Nanobody design against a Eubacteriales thioesterase domain-containing protein

The target was a thioesterase domain-containing protein from Eubacteriales, possibly a single domain of it: MKALYERIRSSFDRQNFLALLGAELESVELGRVVISCRRREDLTQQQGFLHGGVVTSIADVTCGYTALTVIPERQEVLTVEFKINLLRPVTGRKIIAAGSVVKAGSSPVITEAEVTDADSGKPAAKMLATMIPAAKKEEPV

The starting nanobody, numbered sequentially along its chain, was: QVQLQESGGGLVQPGGSLRLSCAASGTDLSLYPVGWYRQAPGKERELVASIYSATFMHYAESVEGRFTISRDNVKNTLYLQMNSLKPEDTAMYYCRDWKTDSWGQGTQVTVSS

Predicted complex (target, then binder):
Amino acid sequence: MKALYERIRSSFDRQNFLALLGAELESVELGRVVISCRRREDLTQQQGFLHGGVVTSIADVTCGYTALTVIPERQEVLTVEFKINLLRPVTGRKIIAAGSVVKAGSSPVITEAEVTDADSGKPAAKMLATMIPAAKKEEPV
Amino acid sequence: QVQLQESGGGLVQPGGSLRLSCAASGTDLSLYPVGWYRQAPGKERELVASIYSATFMHYAESVEGRFTISRDNVKNTLYLQMNSLKPEDTAMYYCRDWKTDSWGQGTQVTVSS
Repeated sequence: MKALYERIRSSFDRQNFLALLGAELESVELGRVVISCRRREDLTQQQGFLHGGVVTSIADVTCGYTALTVIPERQEVLTVEFKINLLRPVTGRKIIAAGSVVKAGSSPVITEAEVTDADSGKPAAKMLATMIPAAKKEEPV
Repeated sequence: QVQLQESGGGLVQPGGSLRLSCAASGTDLSLYPVGWYRQAPGKERELVASIYSATFMHYAESVEGRFTISRDNVKNTLYLQMNSLKPEDTAMYYCRDWKTDSWGQGTQVTVSS
């Protein structure tokens, strides 16, 4: 638990883009990562809703880190593909993305994330993602 | 099949306490976010509290500090401890499993003198 948290926290903290968004790592468990992001004026689209790109970015990293929790420590994770459905505009003060493992094998790892508007409790987005393990410190073949 | 059954509602005076339970079968409540919602007559269903992980819960502002959501993974049961109840907490309370988008039948909470 502590080692898993530190692995994910260390990676999360090195992502300048997540710092730019003001994303927060709320929890790390085996097969479940929760990330939140506040809606700020500089993250809104022209109608004042949280930009879909922000929602997508938070969902993506949530899926990736969720996959990383079930991948051996010597490996990293690469996104192969994802699909997101943006279901509802975000007008609340915060989104919360919760990641889950759909299929954990040696390769690929399939994860999903549900993004919720924390104020209304209504789904804002659903992502399904395909992740593959990649050697972190091994030479390319 | 997924089945969710709420219980523990009732009539209580303002300031009182109730503990709601939601027993689940056909789904594992520990694997996905789960939550409690409520619906007062003539209003839309609203989120009350959610568990996103073993250590991260979120509460509606109207109930924060008064309600506590928890779950028992052995019994596969979700709980809502409701303290300092107010008349505006009167509603039908539902549990929801987010993975299957399944709802229980609800349990009525009425707060009145």

All structures and binding outcomes here are computational predictions, and none was measured in an assay.

1. Carrying V34T in CDR1, the binder was predicted to bind far better than the starting design. Neither valine nor the similarly shaped but polar threonine touched the target steadily, so the effect was presumably indirect. Binder Y32 moved from target S100 to E114, binder L47 moved from target G121 to S120, and binder R96 gained a hydrogen bond to the target G121 backbone. Binder E44 lost its salt bridge to target K122. This variant became the template, the base for further changes.

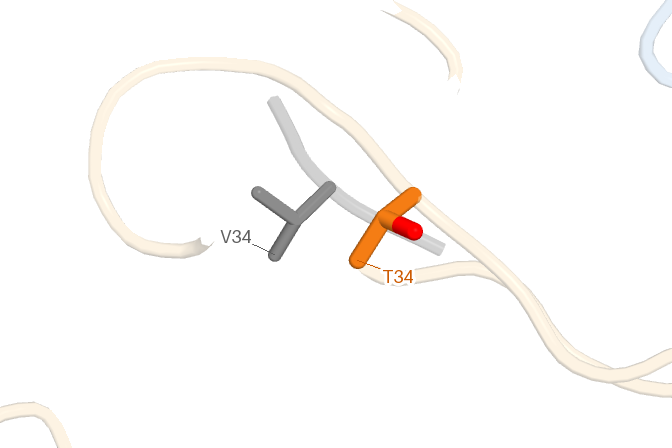
V34T, with no target residue near enough to draw; close-ups show the old side chain in gray, the new in orange and target residues in blue. Only one of the repeated predictions is pictured each time, with dashes for its possible hydrogen bonds; the text goes by what most predictions agree on, which may be fewer bonds.

2. For the binder carrying L31I+P33I+Y52S, predicted association was strongly disfavored relative to the template, and no reliable pose emerged. In the template's CDR1, L31 had hydrogen-bonded through backbone to target R32, and P33 had rested on target A98. In CDR2, Y52 had covered target V34 and I96. Serine probably left that hydrophobic patch bare, although the changes could not be judged separately.

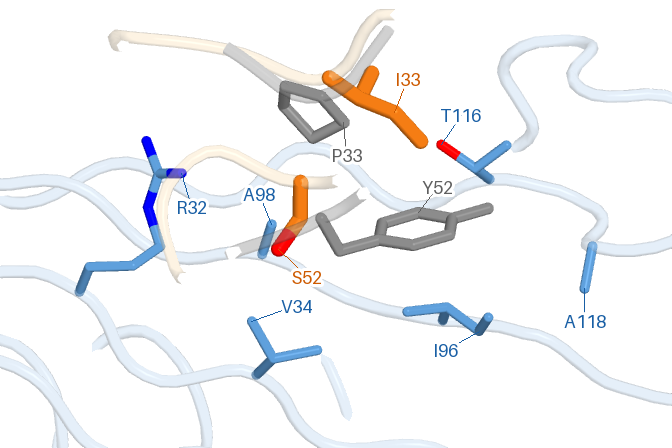
Y52S and P33I laid onto the template's pose, near target R32, V34, I96 and A98.

3. Predicted binding after W98M, in CDR3, was weaker. Tryptophan had packed against target T116 and G121, whereas the slimmer methionine only grazed these and E114. New contacts appeared elsewhere, including a hydrogen bond from binder Y37 to the target G121 backbone, but in this template they apparently did not compensate.

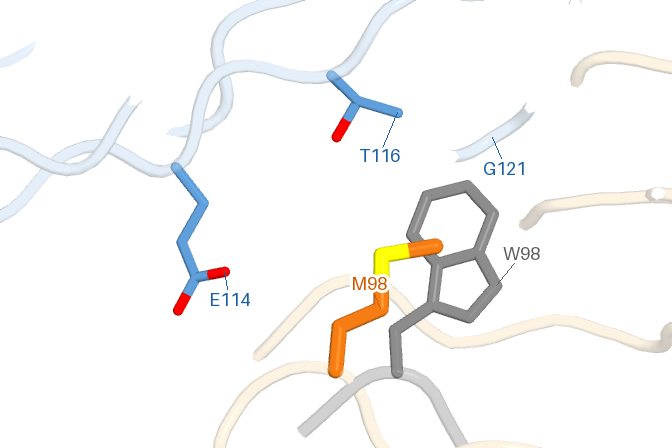
W98M beside target E114, T116 and G121.

4. The computed verdict on S53N, in CDR2, was greatly reduced binding. Serine had hydrogen-bonded to target S27, and with asparagine the binder had no dependable pose. Asparagine can also form hydrogen bonds, so its extra bulk and different geometry were the likely problem.

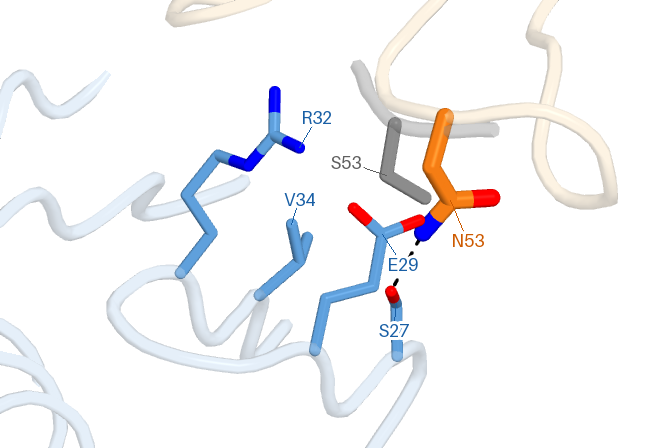
S53N near target S27, E29, R32 and V34.

5. Engineered into the template, Y32L in CDR1 was predicted to loosen binding. Tyrosine had hydrogen-bonded to target E112 and packed against target E114. Leucine kept only the packing, while binder S53 gained contact with target R32. The missing hydrogen bond was the most visible difference, but this comparison could not establish it as the cause.

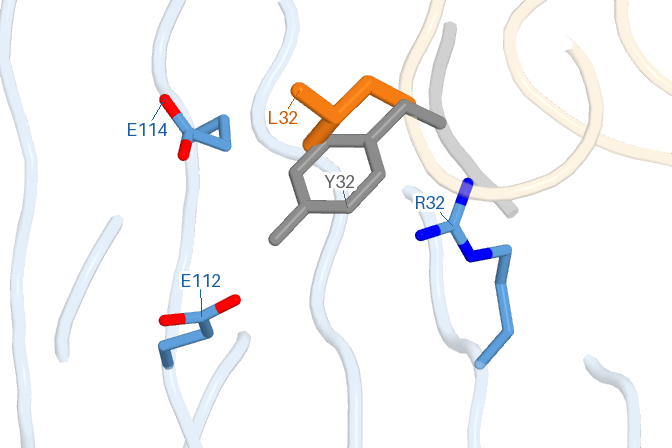
Y32L with target R32, E112 and E114.

6. Carrying F56H in CDR2, the binder was expected to bind far worse than the template, and it could not be placed with confidence. Phenylalanine had lain against target E26, V34 and I96. The smaller, more polar histidine ring was probably a poor partner for the valine and isoleucine.

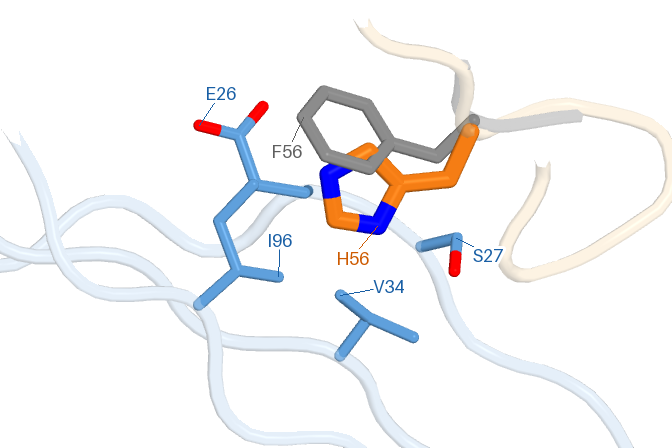
F56H laid onto the template's pose, near target E26, V34 and I96.

7. For the binder carrying T55I in CDR2, modelled association was disfavored relative to the template. Threonine had only brushed target S27 and E29, while isoleucine packed against S27. The added contact brought no benefit, perhaps because a hydrocarbon side chain suited this polar spot less well than a hydroxyl.

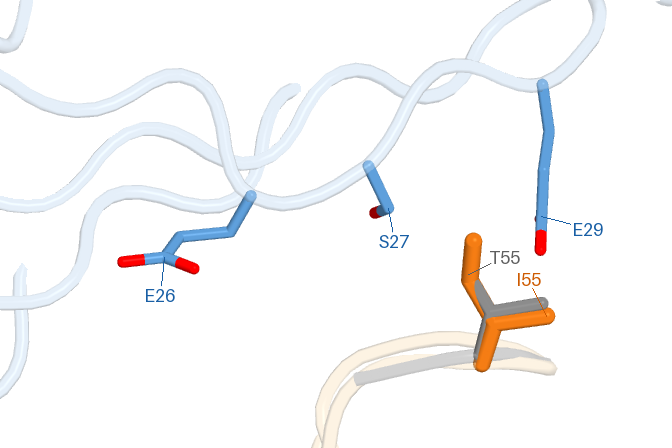
T55I beside target E26, S27 and E29.

8. Predicted binding after Y32L+Y52F+H58N was much weaker, with no trustworthy pose. The changes removed the hydrogen bond from binder Y32 to target E112, the hydroxyl of binder Y52, and the CDR2 histidine ring that had packed on target I96 and A118. Y32L alone had cost less, which suggested that one or both CDR2 changes added to the loss.

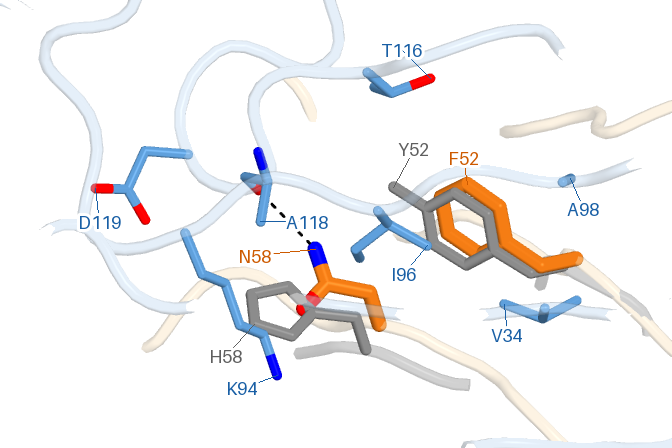
Y52F and H58N near target V34, I96, T116 and A118.

9. The computed verdict on F56W was sharply reduced binding, again without a reliable pose. Tryptophan preserved aromatic character, but its larger ring system may not have fitted where phenylalanine had met target E26, V34 and I96. Taken with F56H, this suggested that aromaticity alone was not enough.

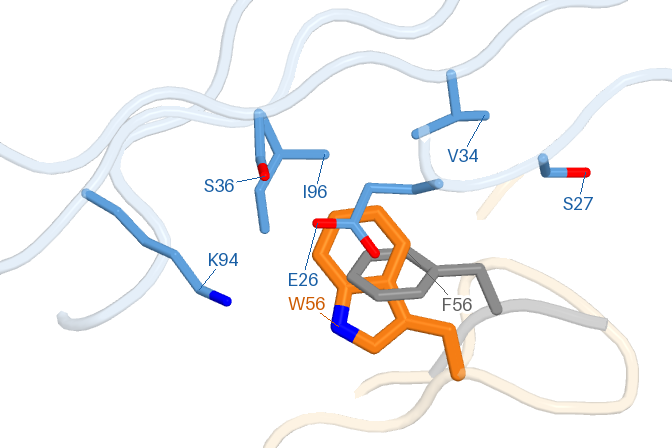
F56W among target E26, S27, V34 and I96.

10. Engineered into the template, Y32P was predicted to tighten binding. Proline gave up tyrosine's hydrogen bond to target E112 and only skimmed target R32, A98 and E114, so that bond was evidently dispensable. Binder P33 shifted from target A98 to P123, binder Y37 hydrogen-bonded to the target S120 backbone, and binder L47 packed on target G121. Binder L31 and H58 lost their contacts with target R32 and I96, respectively. Proline restricts the backbone and may have held CDR1 in a favorable shape, as leucine could not. The template now carried V34T+Y32P.

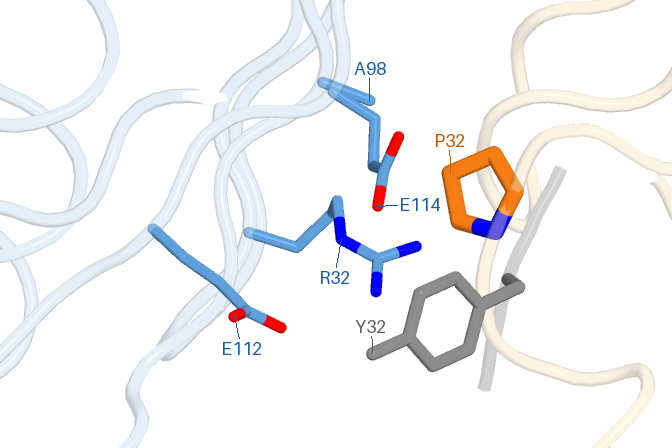
Y32P near target R32, A98, E112 and E114.

11. Carrying P32Q, the binder was predicted to bind far worse than the template. Glutamine, like proline, made only glancing contact with target R32 and E114. However, the contacts that binder P33, Y37 and L47 had gained with proline disappeared, while those of binder L31 and H58 returned. This reversal supported the idea that proline acted through loop shape.

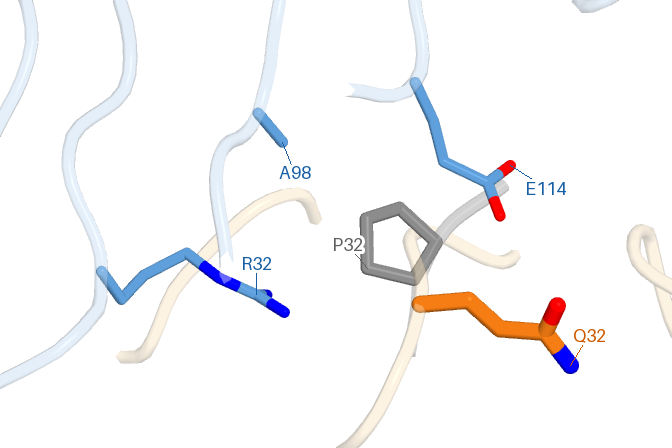
P32Q near target R32, A98 and E114.

12. For the binder carrying F56R, computed association was heavily disfavored relative to the template, and the pose was uncertain. Arginine might in principle have paired with target E26, but it also brought a flexible, charged side chain to target V34 and I96. Like histidine and tryptophan, it seemed unable to reproduce the compact, nonpolar fit of phenylalanine.

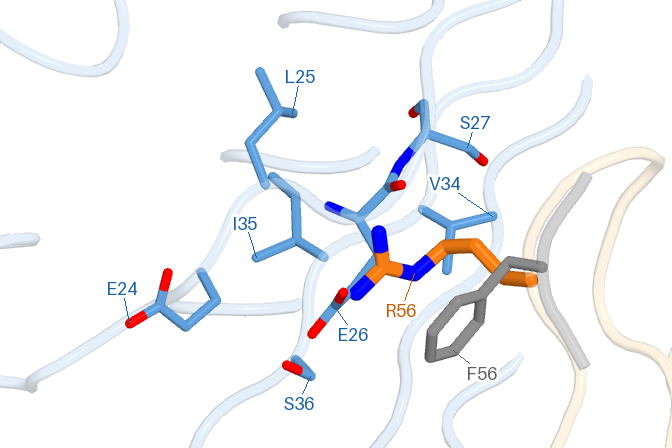
F56R laid onto the template's pose, near target E24, E26, S27 and V34.

13. Predicted binding after S50V, in CDR2, was weaker. Serine had lightly touched target G121, and valine made no lasting contact. Packing was also lost between binder P33 and target P123, binder L47 and target G121, and binder Y52 and target V34. The branched side chain may have nudged its neighbors out of position.

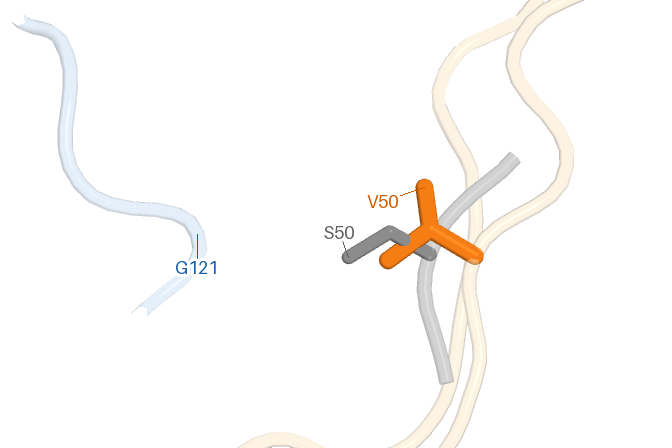
S50V beside target G121.

14. The computed verdict on Y52W+R96N+W98M was improved binding. At binder position 52, tryptophan kept the backbone hydrogen bond to target R32 and the packing on target I96 and T116, while trading target V34 for A98. In CDR3, R96 had by now no steady contact, and neither did asparagine. Methionine at 98 only grazed target T116 and G121, giving up tryptophan's hydrogen bond to the G121 backbone and its packing on target K122 and P123. Binder Y37 switched from target S120 to G121, and binder P32 settled against target R32. The broader ring at 52 was a plausible source of the gain, especially as W98M alone had been unfavorable in an earlier template, but no variant isolated it. All three changes entered the template.

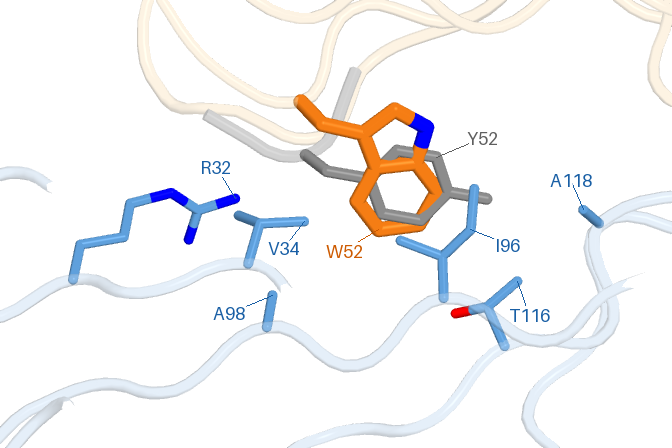
Y52W over target R32, V34, I96, A98 and T116.

15. Engineered into the template, P32R+S53T+H58R was predicted to loosen binding severely, leaving no credible pose. Binder P32 had packed on target R32, binder S53 had hydrogen-bonded to target S27, and binder H58 had packed on target K94 and I96. The new arginines could have been repelled by target R32 and K94, and threonine could have crowded the serine site, but their effects were not separable.

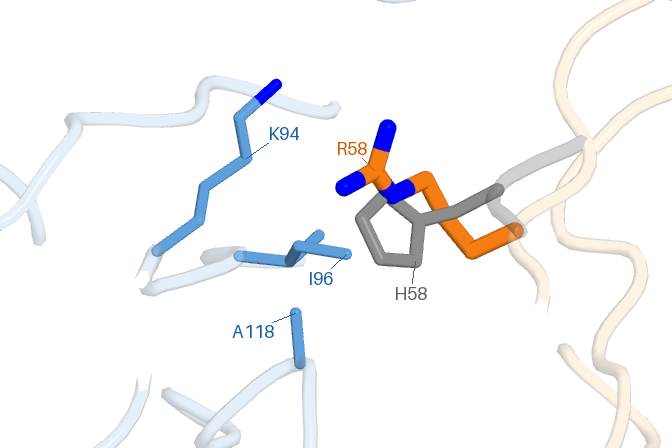
H58R near target K94, I96 and A118.

16. Carrying S53Y, the binder was expected to bind far worse than the template. Tyrosine packed on target R32, V34 and A98 but gave up the hydrogen bond to target S27. Binder P32 and W52 lost their contacts with target R32, and binder L47 left target A118. The bulky ring apparently won its own contacts at its neighbors' expense.

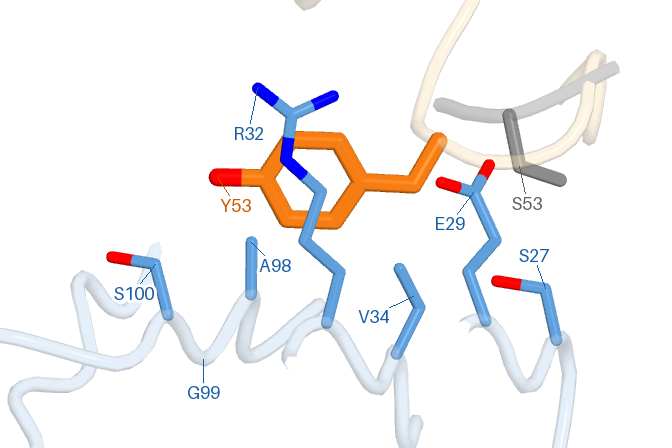
S53Y among target S27, R32, V34 and A98.

The best design overall was variant 14, which carried V34T+Y32P+Y52W+R96N+W98M. It had a confidently modelled interface and was predicted to bind far better than the starting design.

Its sequence was: QVQLQESGGGLVQPGGSLRLSCAASGTDLSLPPTGWYRQAPGKERELVASIWSATFMHYAESVEGRFTISRDNVKNTLYLQMNSLKPEDTAMYYCNDMKTDSWGQGTQVTVSS

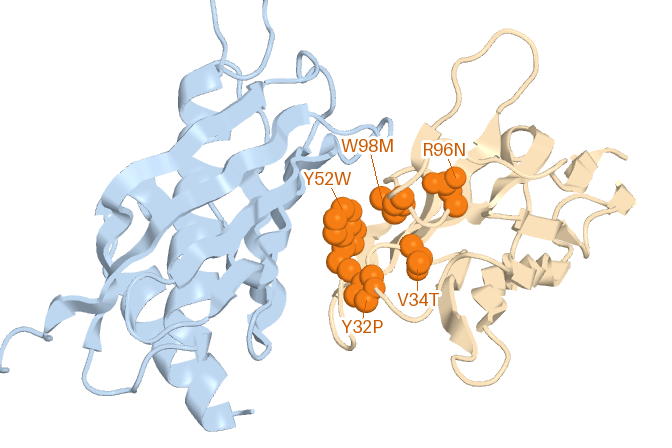
The final complex, with the target in pale blue, the binder in pale orange and side chains that differ from the start as orange spheres.

The predictions favored a binder whose CDR2 covered the target's strands with rings. A large aromatic at binder position 52 lay on target I96, A98 and T116, phenylalanine at 56 on target E26, V34 and I96, and histidine at 58 on target K94 and I96. Beside them, a small serine at 53 hydrogen-bonded to target S27, and binder W52 and A54 made backbone hydrogen bonds with target R32 and E29.

The framework held the target's loops, although its contacts were never varied directly. Binder Y37 hydrogen-bonded to the target G121 backbone, binder L47 engaged target A118, D119 and G121, and binder E61 formed salt bridges with target R93 and strand residue R38. In CDR1, the predictions favored proline at 32 and threonine at 34, probably for their influence on shape.

The changes to avoid, on these predictions, were larger side chains at binder position 53, histidine, tryptophan or arginine at 56, leucine or glutamine at 32, and branched hydrophobic residues in place of S50 or T55. A well-fitted CDR2 appeared to matter more than additional contact.